# Side-chain chemistry at the surface of a GspH domain

A binder for this site has to accommodate two kinds of chemistry at once. The target, a bacterial general secretion pathway GspH domain-containing protein, presents a helix on which arginines lie among methionine and phenylalanine side chains, beside a loop that mixes charged and nonpolar residues. Covering the nonpolar groups therefore means sitting close to charges that need water or a partner.

Target sequence: MAVMTLFVTMAMPRFRDKLDLDLKRQARMLSGTIRFLYNQAAVKNKTYRLHYDLDKQTYWVESSAKHIRLSETTHSKSPWDKDEKPKSSFTEDKEFLKKPVELRKKIKFKDIKTEASSLPITSGAAYTHFFPHGYAEQTQIRLETEKGKIFTIVVQPLTGMAKVYDHDLKE

Starting minibinder, 82 residues: MDELVKELPKLARKLIKEIKRAKKRGDEEKADKLIDQAFDILIAIAKALTNTADDDDDSNSRPYRSELRTAYHELYEFLQEA

This is the structural model for those sequences.
Amino acid sequence: MAVMTLFVTMAMPRFRDKLDLDLKRQARMLSGTIRFLYNQAAVKNKTYRLHYDLDKQTYWVESSAKHIRLSETTHSKSPWDKDEKPKSSFTEDKEFLKKPVELRKKIKFKDIKTEASSLPITSGAAYTHFFPHGYAEQTQIRLETEKGKIFTIVVQPLTGMAKVYDHDLKE
Amino acid sequence: MDELVKELPKLARKLIKEIKRAKKRGDEEKADKLIDQAFDILIAIAKALTNTADDDDDSNSRPYRSELRTAYHELYEFLQEA
């Protein structure tokens, strides 16, 4: 009994520290990407968006030279909407991220809530648009470990700050 | 002003090397502290890229802007894997 208890105690703190560190680092990577895109949209006079793939646990950068209105970004992608594959003016932009970024091991998107959707998105595609005159879509991104630990990232529209909370912001 | 910006790529490469050394020696506590510093440098490079892109010319408009972008990508990929 004492030997099993000692083994569990010795192992658990180390695993939790690493998983929590990976979650923190993933949140910092994503928040850095968000902050950069907010500024880049103004500098390049382009609309950028961060494309999240909640099925593959990846994200990447897309851009468009066209002026994109907020009303054009209200559509949510779901499996049932596939017959209206949009004539998107967005193409992958490799200036900042050379390829899609996979989330670190054992980290996933739990959900993403955007201005464009009344419900949190739990699968498929989600987007945060960054407009050239200093506006980013308000977005809440929950990252989750396999152990259920959650970090929440909130994109602030007028500053482009991606504030990181080390807990769930559910009410 | 530009003097600090020119040092950021050097700092990023130095941090990558020091993190690799700390991990190779098994000094995970030192590696973690250095990784936190590397995130600070990543953000600093991102800010510098924004501030030095007043002109919308290609990557050739300012040599240090191209070096900053390269350092950003290298550090980003390293931190994503660390």

All structures and outcomes here are computed, and only experiment could confirm them. Every change is made in the binder, on the best design so far, called the template. The starting sequence is the first template, and it meets the target through its second and third helices.

## The arginine-bearing face and the binder's C-terminal end

Changing aspartate 36 to threonine gives a design predicted to bind worse than the template. Asp36 forms a salt bridge with target Arg28, whereas the variant cannot be placed with confidence. Threonine removes the charge, but its branched side chain also suits a helix poorly, so the lost bridge need not be the cause.

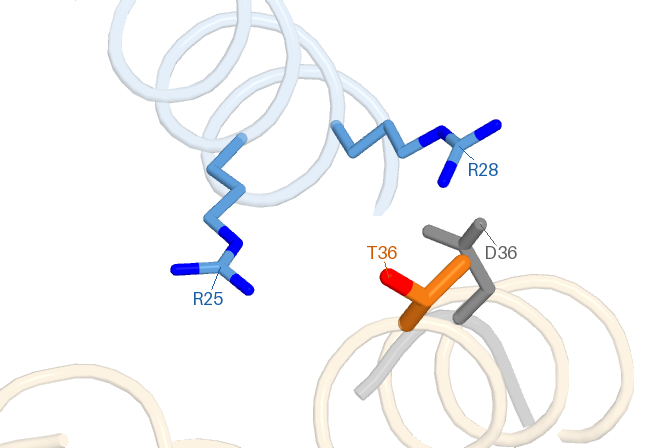
Aspartate 36 to threonine near target Arg25 and Arg28, with the old side chain gray, the new one orange and target residues blue. Only one of the repeated predictions is pictured each time, with dashes for its possible hydrogen bonds; the description keeps to bonds found in a majority of the models.

Benchmarked against the template, a design combining alanine 46 to serine, arginine 65 to histidine and leucine 79 to aspartate ranks lower for predicted binding. In the template, Ala46 grazes target Phe36, Arg65 has no lasting partner, and the backbone of Leu79 hydrogen-bonds to target Arg104. The variant has no reliable pose, and the three effects cannot be separated.

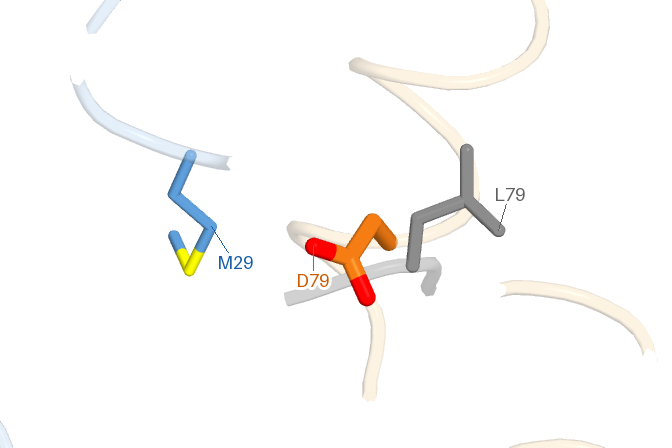
Leucine 79 to aspartate, with target Met29.

Consider glutamate 81 to asparagine. Predicted affinity is neither appreciably raised nor lowered. Neither side chain keeps a contact with the target, suggesting that this charge near the end of helix 3 contributes little. The template is retained.

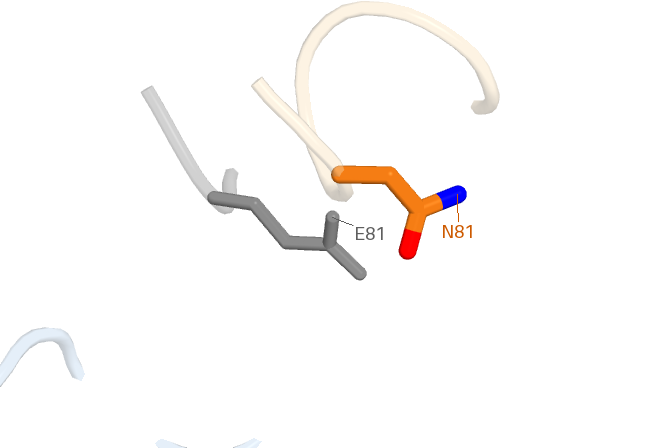
Glutamate 81 to asparagine, with no target residue near enough to draw.

Our model suggests that glutamate 81 to aspartate has little effect on recognition. The shorter acid brushes target Arg104, and the binder shifts. Binder Asp32 trades its salt bridge with target Arg25 for bridges to Lys24 and Arg28. Target Arg25 also loses the packing of binder Ile35 and Phe39, and gains a like-charged neighbor in binder Lys23. Gains and losses apparently cancel, and the change is not kept.

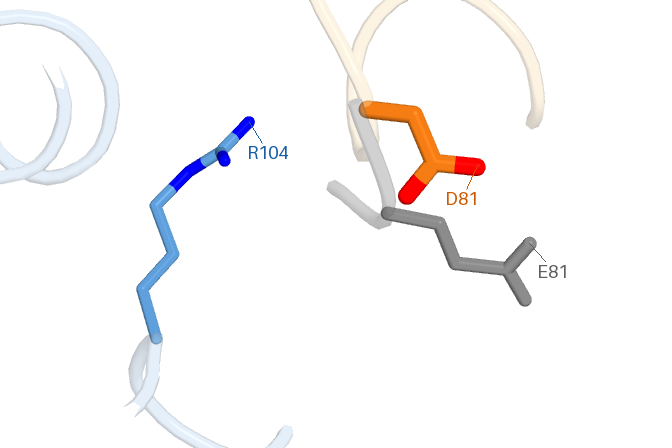
Glutamate 81 to aspartate, with target Arg104.

Aspartate 32 to asparagine, leucine 49 to phenylalanine and glutamine 80 to tryptophan together give worse predicted binding. In the template, Asp32 pairs with target Arg25 and Leu49 rests on target Phe36, while Gln80 lies against target Met29 and Val101 and hydrogen-bonds to the Glu102 backbone. The variant's placement is uncertain. Lost charge or added bulk could each be responsible.

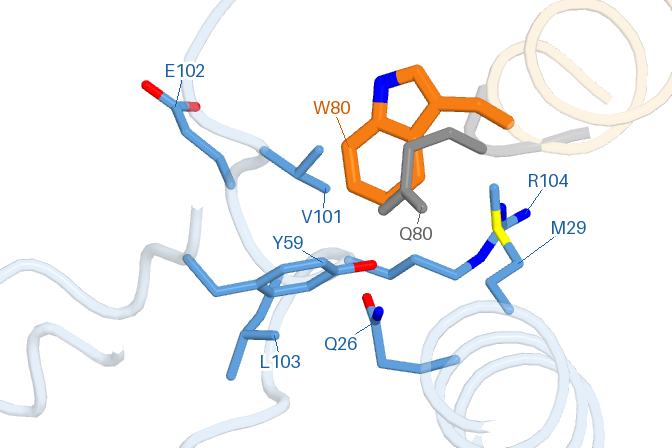
Glutamine 80 to tryptophan among target Gln26, Met29, Tyr59, Val101 and Arg104.

Compared with the template, the leucine 79 to tyrosine variant ranks lower for predicted binding. Leu79 bonds to target Arg104 through its backbone, which tyrosine could also do, yet no dependable pose emerges. The side chain itself therefore seems to matter, perhaps because a rigid ring fits this space less well than leucine.

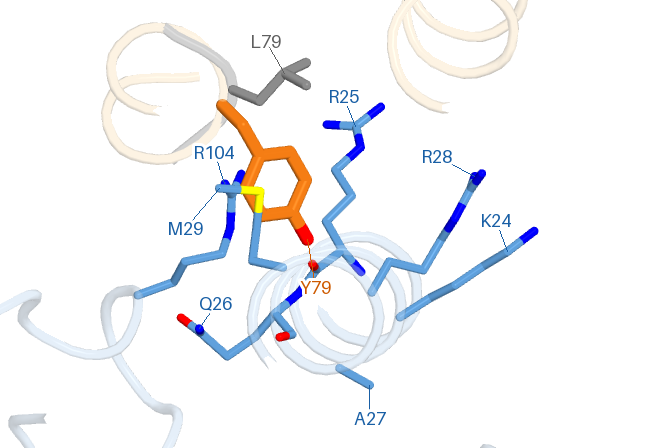
Leucine 79 to tyrosine, overlaid on the template's pose, near target Arg25, Met29 and Arg104.

## The central helices and the adjoining loop

Take alanine 53 to leucine. Expected affinity stays about level. Ala53, in the loop after helix 2, only skims target Val43, whereas leucine settles against target Asn39 and Ala42. Binder Asp36 also gains a salt bridge to target Arg25. These added contacts bring no clear advantage, and the template stays.

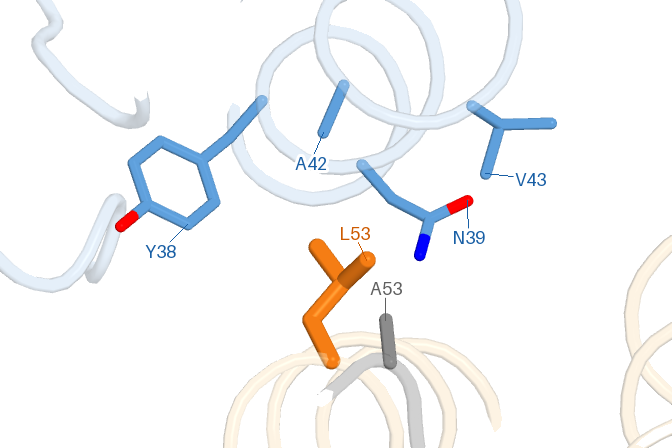
Alanine 53 to leucine, with the old binder overlaid on the new pose, near target Asn39, Ala42 and Val43.

Our model suggests that aspartate 36 to alanine, lysine 47 to aspartate and glutamine 80 to methionine together greatly enhance recognition. Lys47 lies against target Arg35, positive beside positive, and aspartate turns this into a salt bridge. Met80 keeps glutamine's packing on target Met29 and Val101 and reaches Leu103, a nonpolar setting suited to methionine. The hydrogen bond to the target's Glu102 backbone goes, and the Met80 backbone bonds to target Arg104. Ala36 gives up the bridge to target Arg28, so that bridge is dispensable in this combination.

Elsewhere, binder Leu42 gains packing on target Met29, binder Leu49 reaches target Phe96, and binder Thr50 exchanges packing on target Asn39 for a hydrogen bond to Gln40. No single change can take the credit. All three are carried forward as the new template.

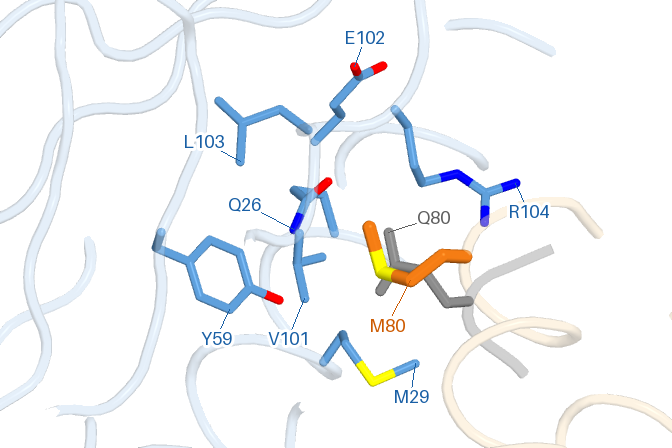
Glutamine 80 to methionine among target Met29, Val101, Glu102, Leu103 and Arg104.

Isoleucine 43 to asparagine is predicted to bind better than this template. Isoleucine makes only glancing contact with target Arg35, and asparagine does the same with target Gly32. The one other addition brings binder Arg65 near the like charge of target Lys44, so the contacts do not explain the gain. Asn43 joins the template.

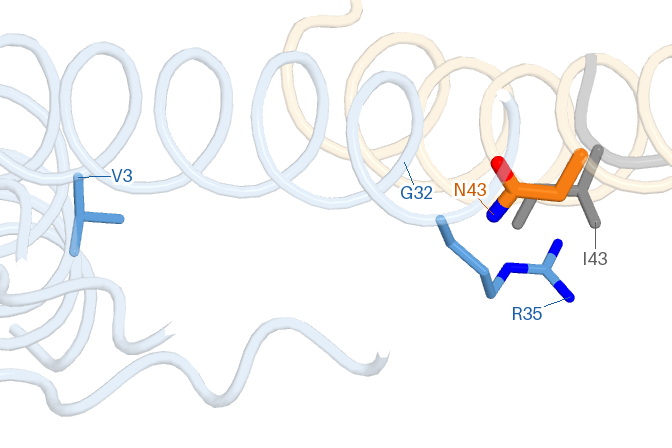
Isoleucine 43 to asparagine near target Val3, Gly32 and Arg35.

## Around target Met29, Phe36 and Phe96

Benchmarked against the updated template, tyrosine 72 to asparagine ranks far lower for predicted binding. Tyr72 packs against both Phe36 and Phe96 of the target, and the variant has no trustworthy pose. A short polar amide probably cannot replace a ring that links the target's helix and loop.

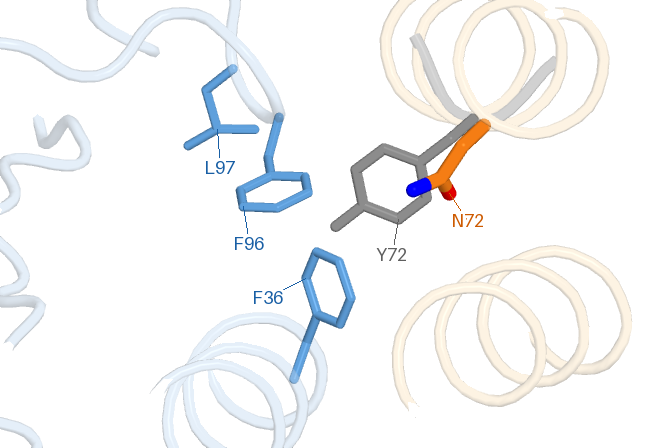
Tyrosine 72 to asparagine, overlaid on the template's pose, near target Phe36, Phe96 and Leu97.

Consider glutamate 29 to histidine, phenylalanine 39 to histidine and leucine 42 to glutamine. Predicted affinity is sharply lowered. Binder Glu29 has no steady partner, but Phe39 covers target Arg25, Arg28 and Met29, and Leu42 also meets that methionine. The variant's position is unresolved. Making this nonpolar cover more polar is a plausible cause, although no change is isolated.

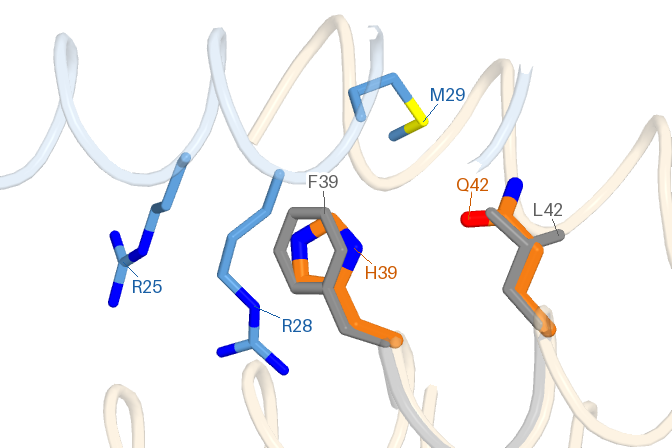
Phenylalanine 39 to histidine and leucine 42 to glutamine, overlaid on the template's pose, near target Arg25, Arg28 and Met29.

Our model suggests that histidine 73 to leucine strongly hinders recognition. His73 hydrogen-bonds to the backbone of target Glu95 and Phe96 and packs against Phe96 and Lys98. Leucine packs on target Phe36 and Phe96, but its side chain cannot form hydrogen bonds. The binder shifts: its Tyr72 and Tyr76 find new bonds to the target helix backbone, while its Leu42 and Ala46 lose their packing and Thr50 its bond to target Gln40. Histidine's polar grip on the loop probably helps set the orientation.

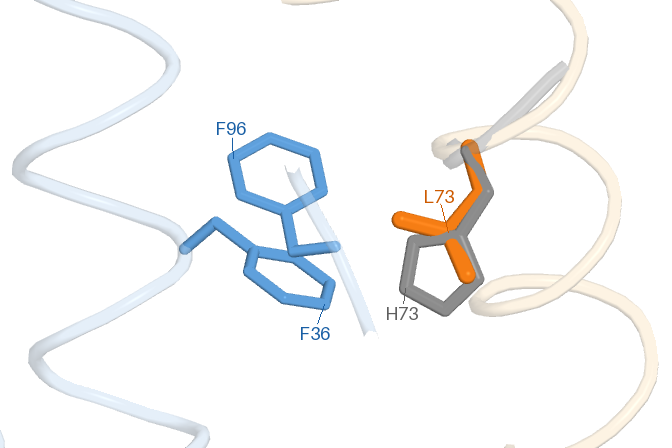
Histidine 73 to leucine, with the old binder overlaid on the new pose, beside target Phe36 and Phe96.

Aspartate 32 to glycine, threonine 50 to isoleucine and leucine 79 to valine give far worse predicted binding, with no secure pose. Glycine cannot keep the salt bridge to target Arg25. Isoleucine might preserve threonine's packing on target Asn39 and Val43, but lacks its hydroxyl for bonding to Gln40. Valine has less reach than Leu79, which in this template touches target Met29. Any of these could contribute.

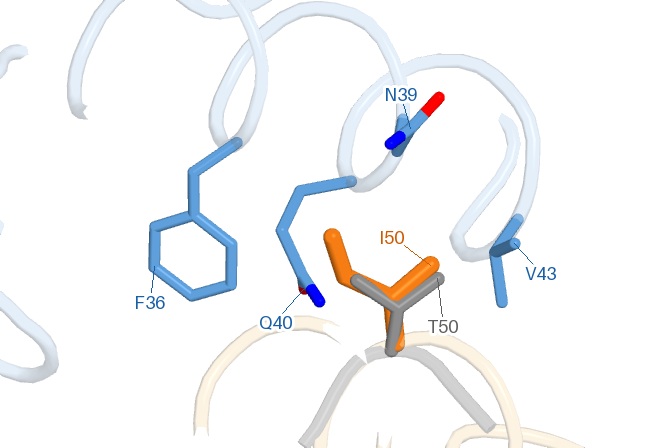
Threonine 50 to isoleucine, overlaid on the template's pose, near target Phe36, Asn39, Gln40 and Val43.

Against the template, a design with glutamate 29 to lysine, aspartate 32 to glutamine and tyrosine 72 to methionine ranks far lower for predicted binding. Binder position 29 still has no partner, Gln32 loses the bridge to target Arg25, and Met72 keeps target Phe36 but not Phe96. The binder moves, making new contacts with target Arg35, Phe36 and Val43, while its Ala46 and Leu49 leave that phenylalanine and its Ile35 leaves target Arg25. This fits a need for a ring at position 72, without establishing it.

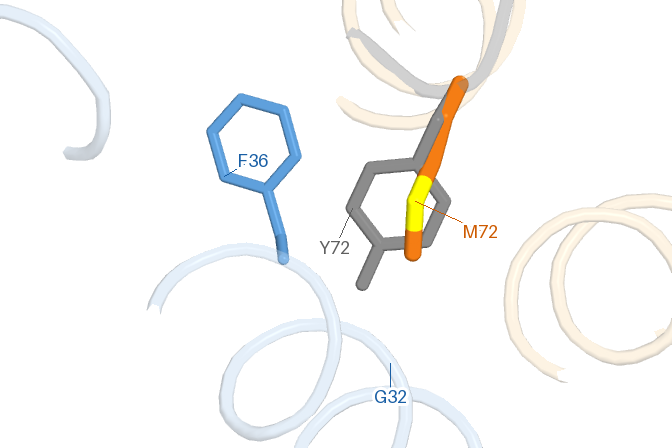
Tyrosine 72 to methionine, with the old binder overlaid on the new pose, near target Gly32 and Phe36.

Take alanine 46 to glycine. Predicted affinity is essentially unchanged. The alanine methyl rests on target Phe36, whereas glycine scarcely reaches the ring. That small contact appears to add little, possibly because binder Leu49 and Tyr72 also cover this phenylalanine. The template keeps alanine.

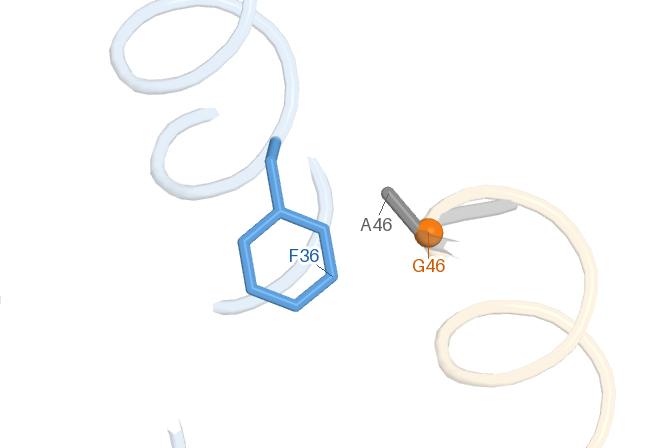
Alanine 46 to glycine, beside target Phe36.

Our model suggests that phenylalanine 39 to aspartate, aspartate 47 to glutamine and tyrosine 76 to isoleucine together severely hinder recognition. The changes remove the ring over target Arg25, Arg28 and Met29, and the charge paired with target Arg35. They also remove Tyr76, which packs on target Met29, Leu97 and Val101 and hydrogen-bonds to Thr33 and Tyr59. No clear pose remains, and the loss cannot be apportioned.

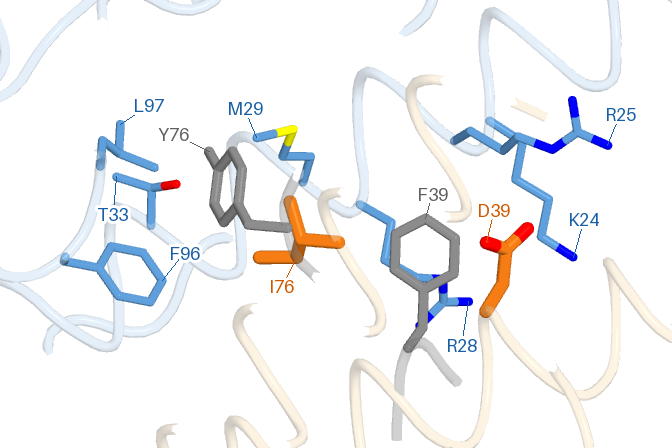
Tyrosine 76 to isoleucine and phenylalanine 39 to aspartate near target Arg25, Arg28, Met29, Thr33 and Leu97.

Leucine 42 to phenylalanine is predicted to bind far worse than the template. Leu42 packs against target Met29, and the variant cannot be positioned reliably. Both side chains are nonpolar, which points to shape: the ring may not fit around a methionine already flanked by binder Phe39, Tyr76, Leu79 and Met80.

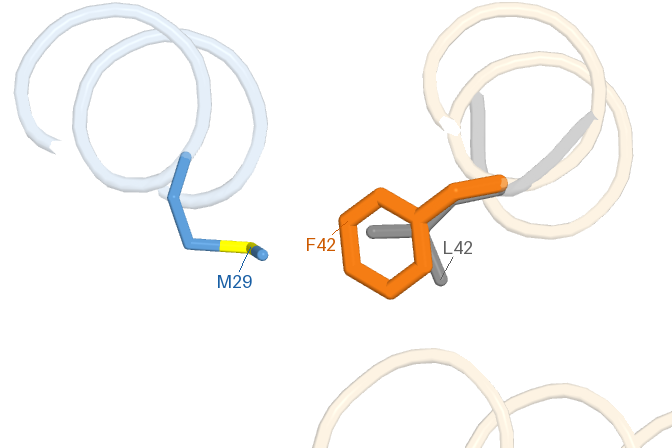
Leucine 42 to phenylalanine, overlaid on the template's pose, beside target Met29.

Benchmarked against the template, phenylalanine 39 to leucine, tyrosine 72 to phenylalanine and leucine 79 to tyrosine rank far lower for predicted binding, with the pose left in doubt. Leucine offers less surface to target Arg25, Arg28 and Met29, while Phe72 keeps a ring for target Phe36 and Phe96 but drops the hydroxyl. Tyr79 replaces a leucine touching target Met29 and was unfavorable alone in the first template, so the other two changes cannot be judged separately.

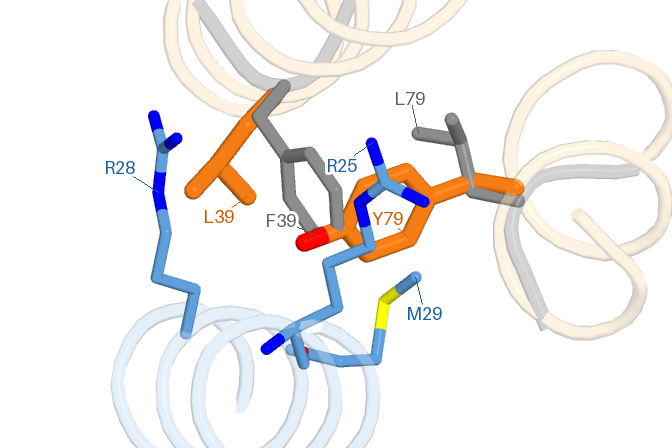
Phenylalanine 39 to leucine and leucine 79 to tyrosine, overlaid on the template's pose, near target Arg25, Arg28 and Met29.

## The whole interface

The best design carries aspartate 36 to alanine, isoleucine 43 to asparagine, lysine 47 to aspartate and glutamine 80 to methionine. It is predicted to bind far better than the start, and its interface is modelled with confidence.

Final sequence: MDELVKELPKLARKLIKEIKRAKKRGDEEKADKLIAQAFDILNAIADALTNTADDDDDSNSRPYRSELRTAYHELYEFLMEA

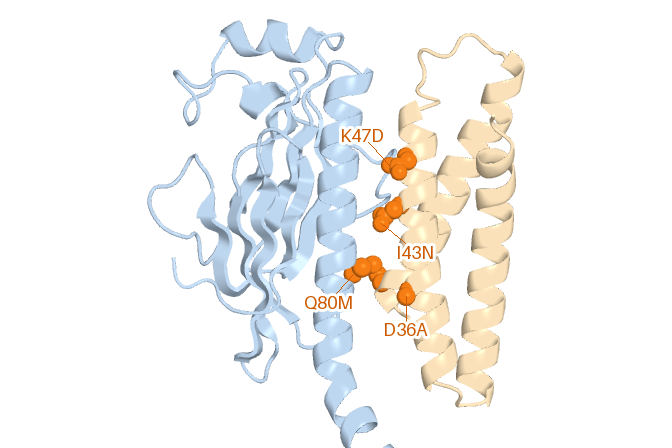
The final complex, with the target pale blue, the binder pale orange and side chains that differ from the start as orange spheres.

The predictions favor a closely fitted nonpolar cover for target Met29, made by binder Phe39, Leu42, Tyr76, Leu79 and Met80. They also favor an aromatic residue at binder position 72, spanning target Phe36 and Phe96, and a hydrogen-bonding histidine at 73 against the target's loop backbone. Binder Tyr76 and Thr50 supply further hydrogen bonds, while the backbone of binder residues 79, 80 and 82 holds target Arg104.

Around this core, the favored design pairs binder Asp32, Asp40 and Asp47 with target Arg25, Arg28 and Arg35, respectively, and binder Arg65 and Arg69 with target Glu95, although none of these bridges is tested alone. Asparagine is preferred to isoleucine at binder position 43, while positions 46, 53 and 81 show some latitude. The predictions argue against threonine at binder position 36, rings in place of the leucines at 42 and 79, a small polar residue at 72, and trading the hydrogen bonds at 73 for nonpolar packing.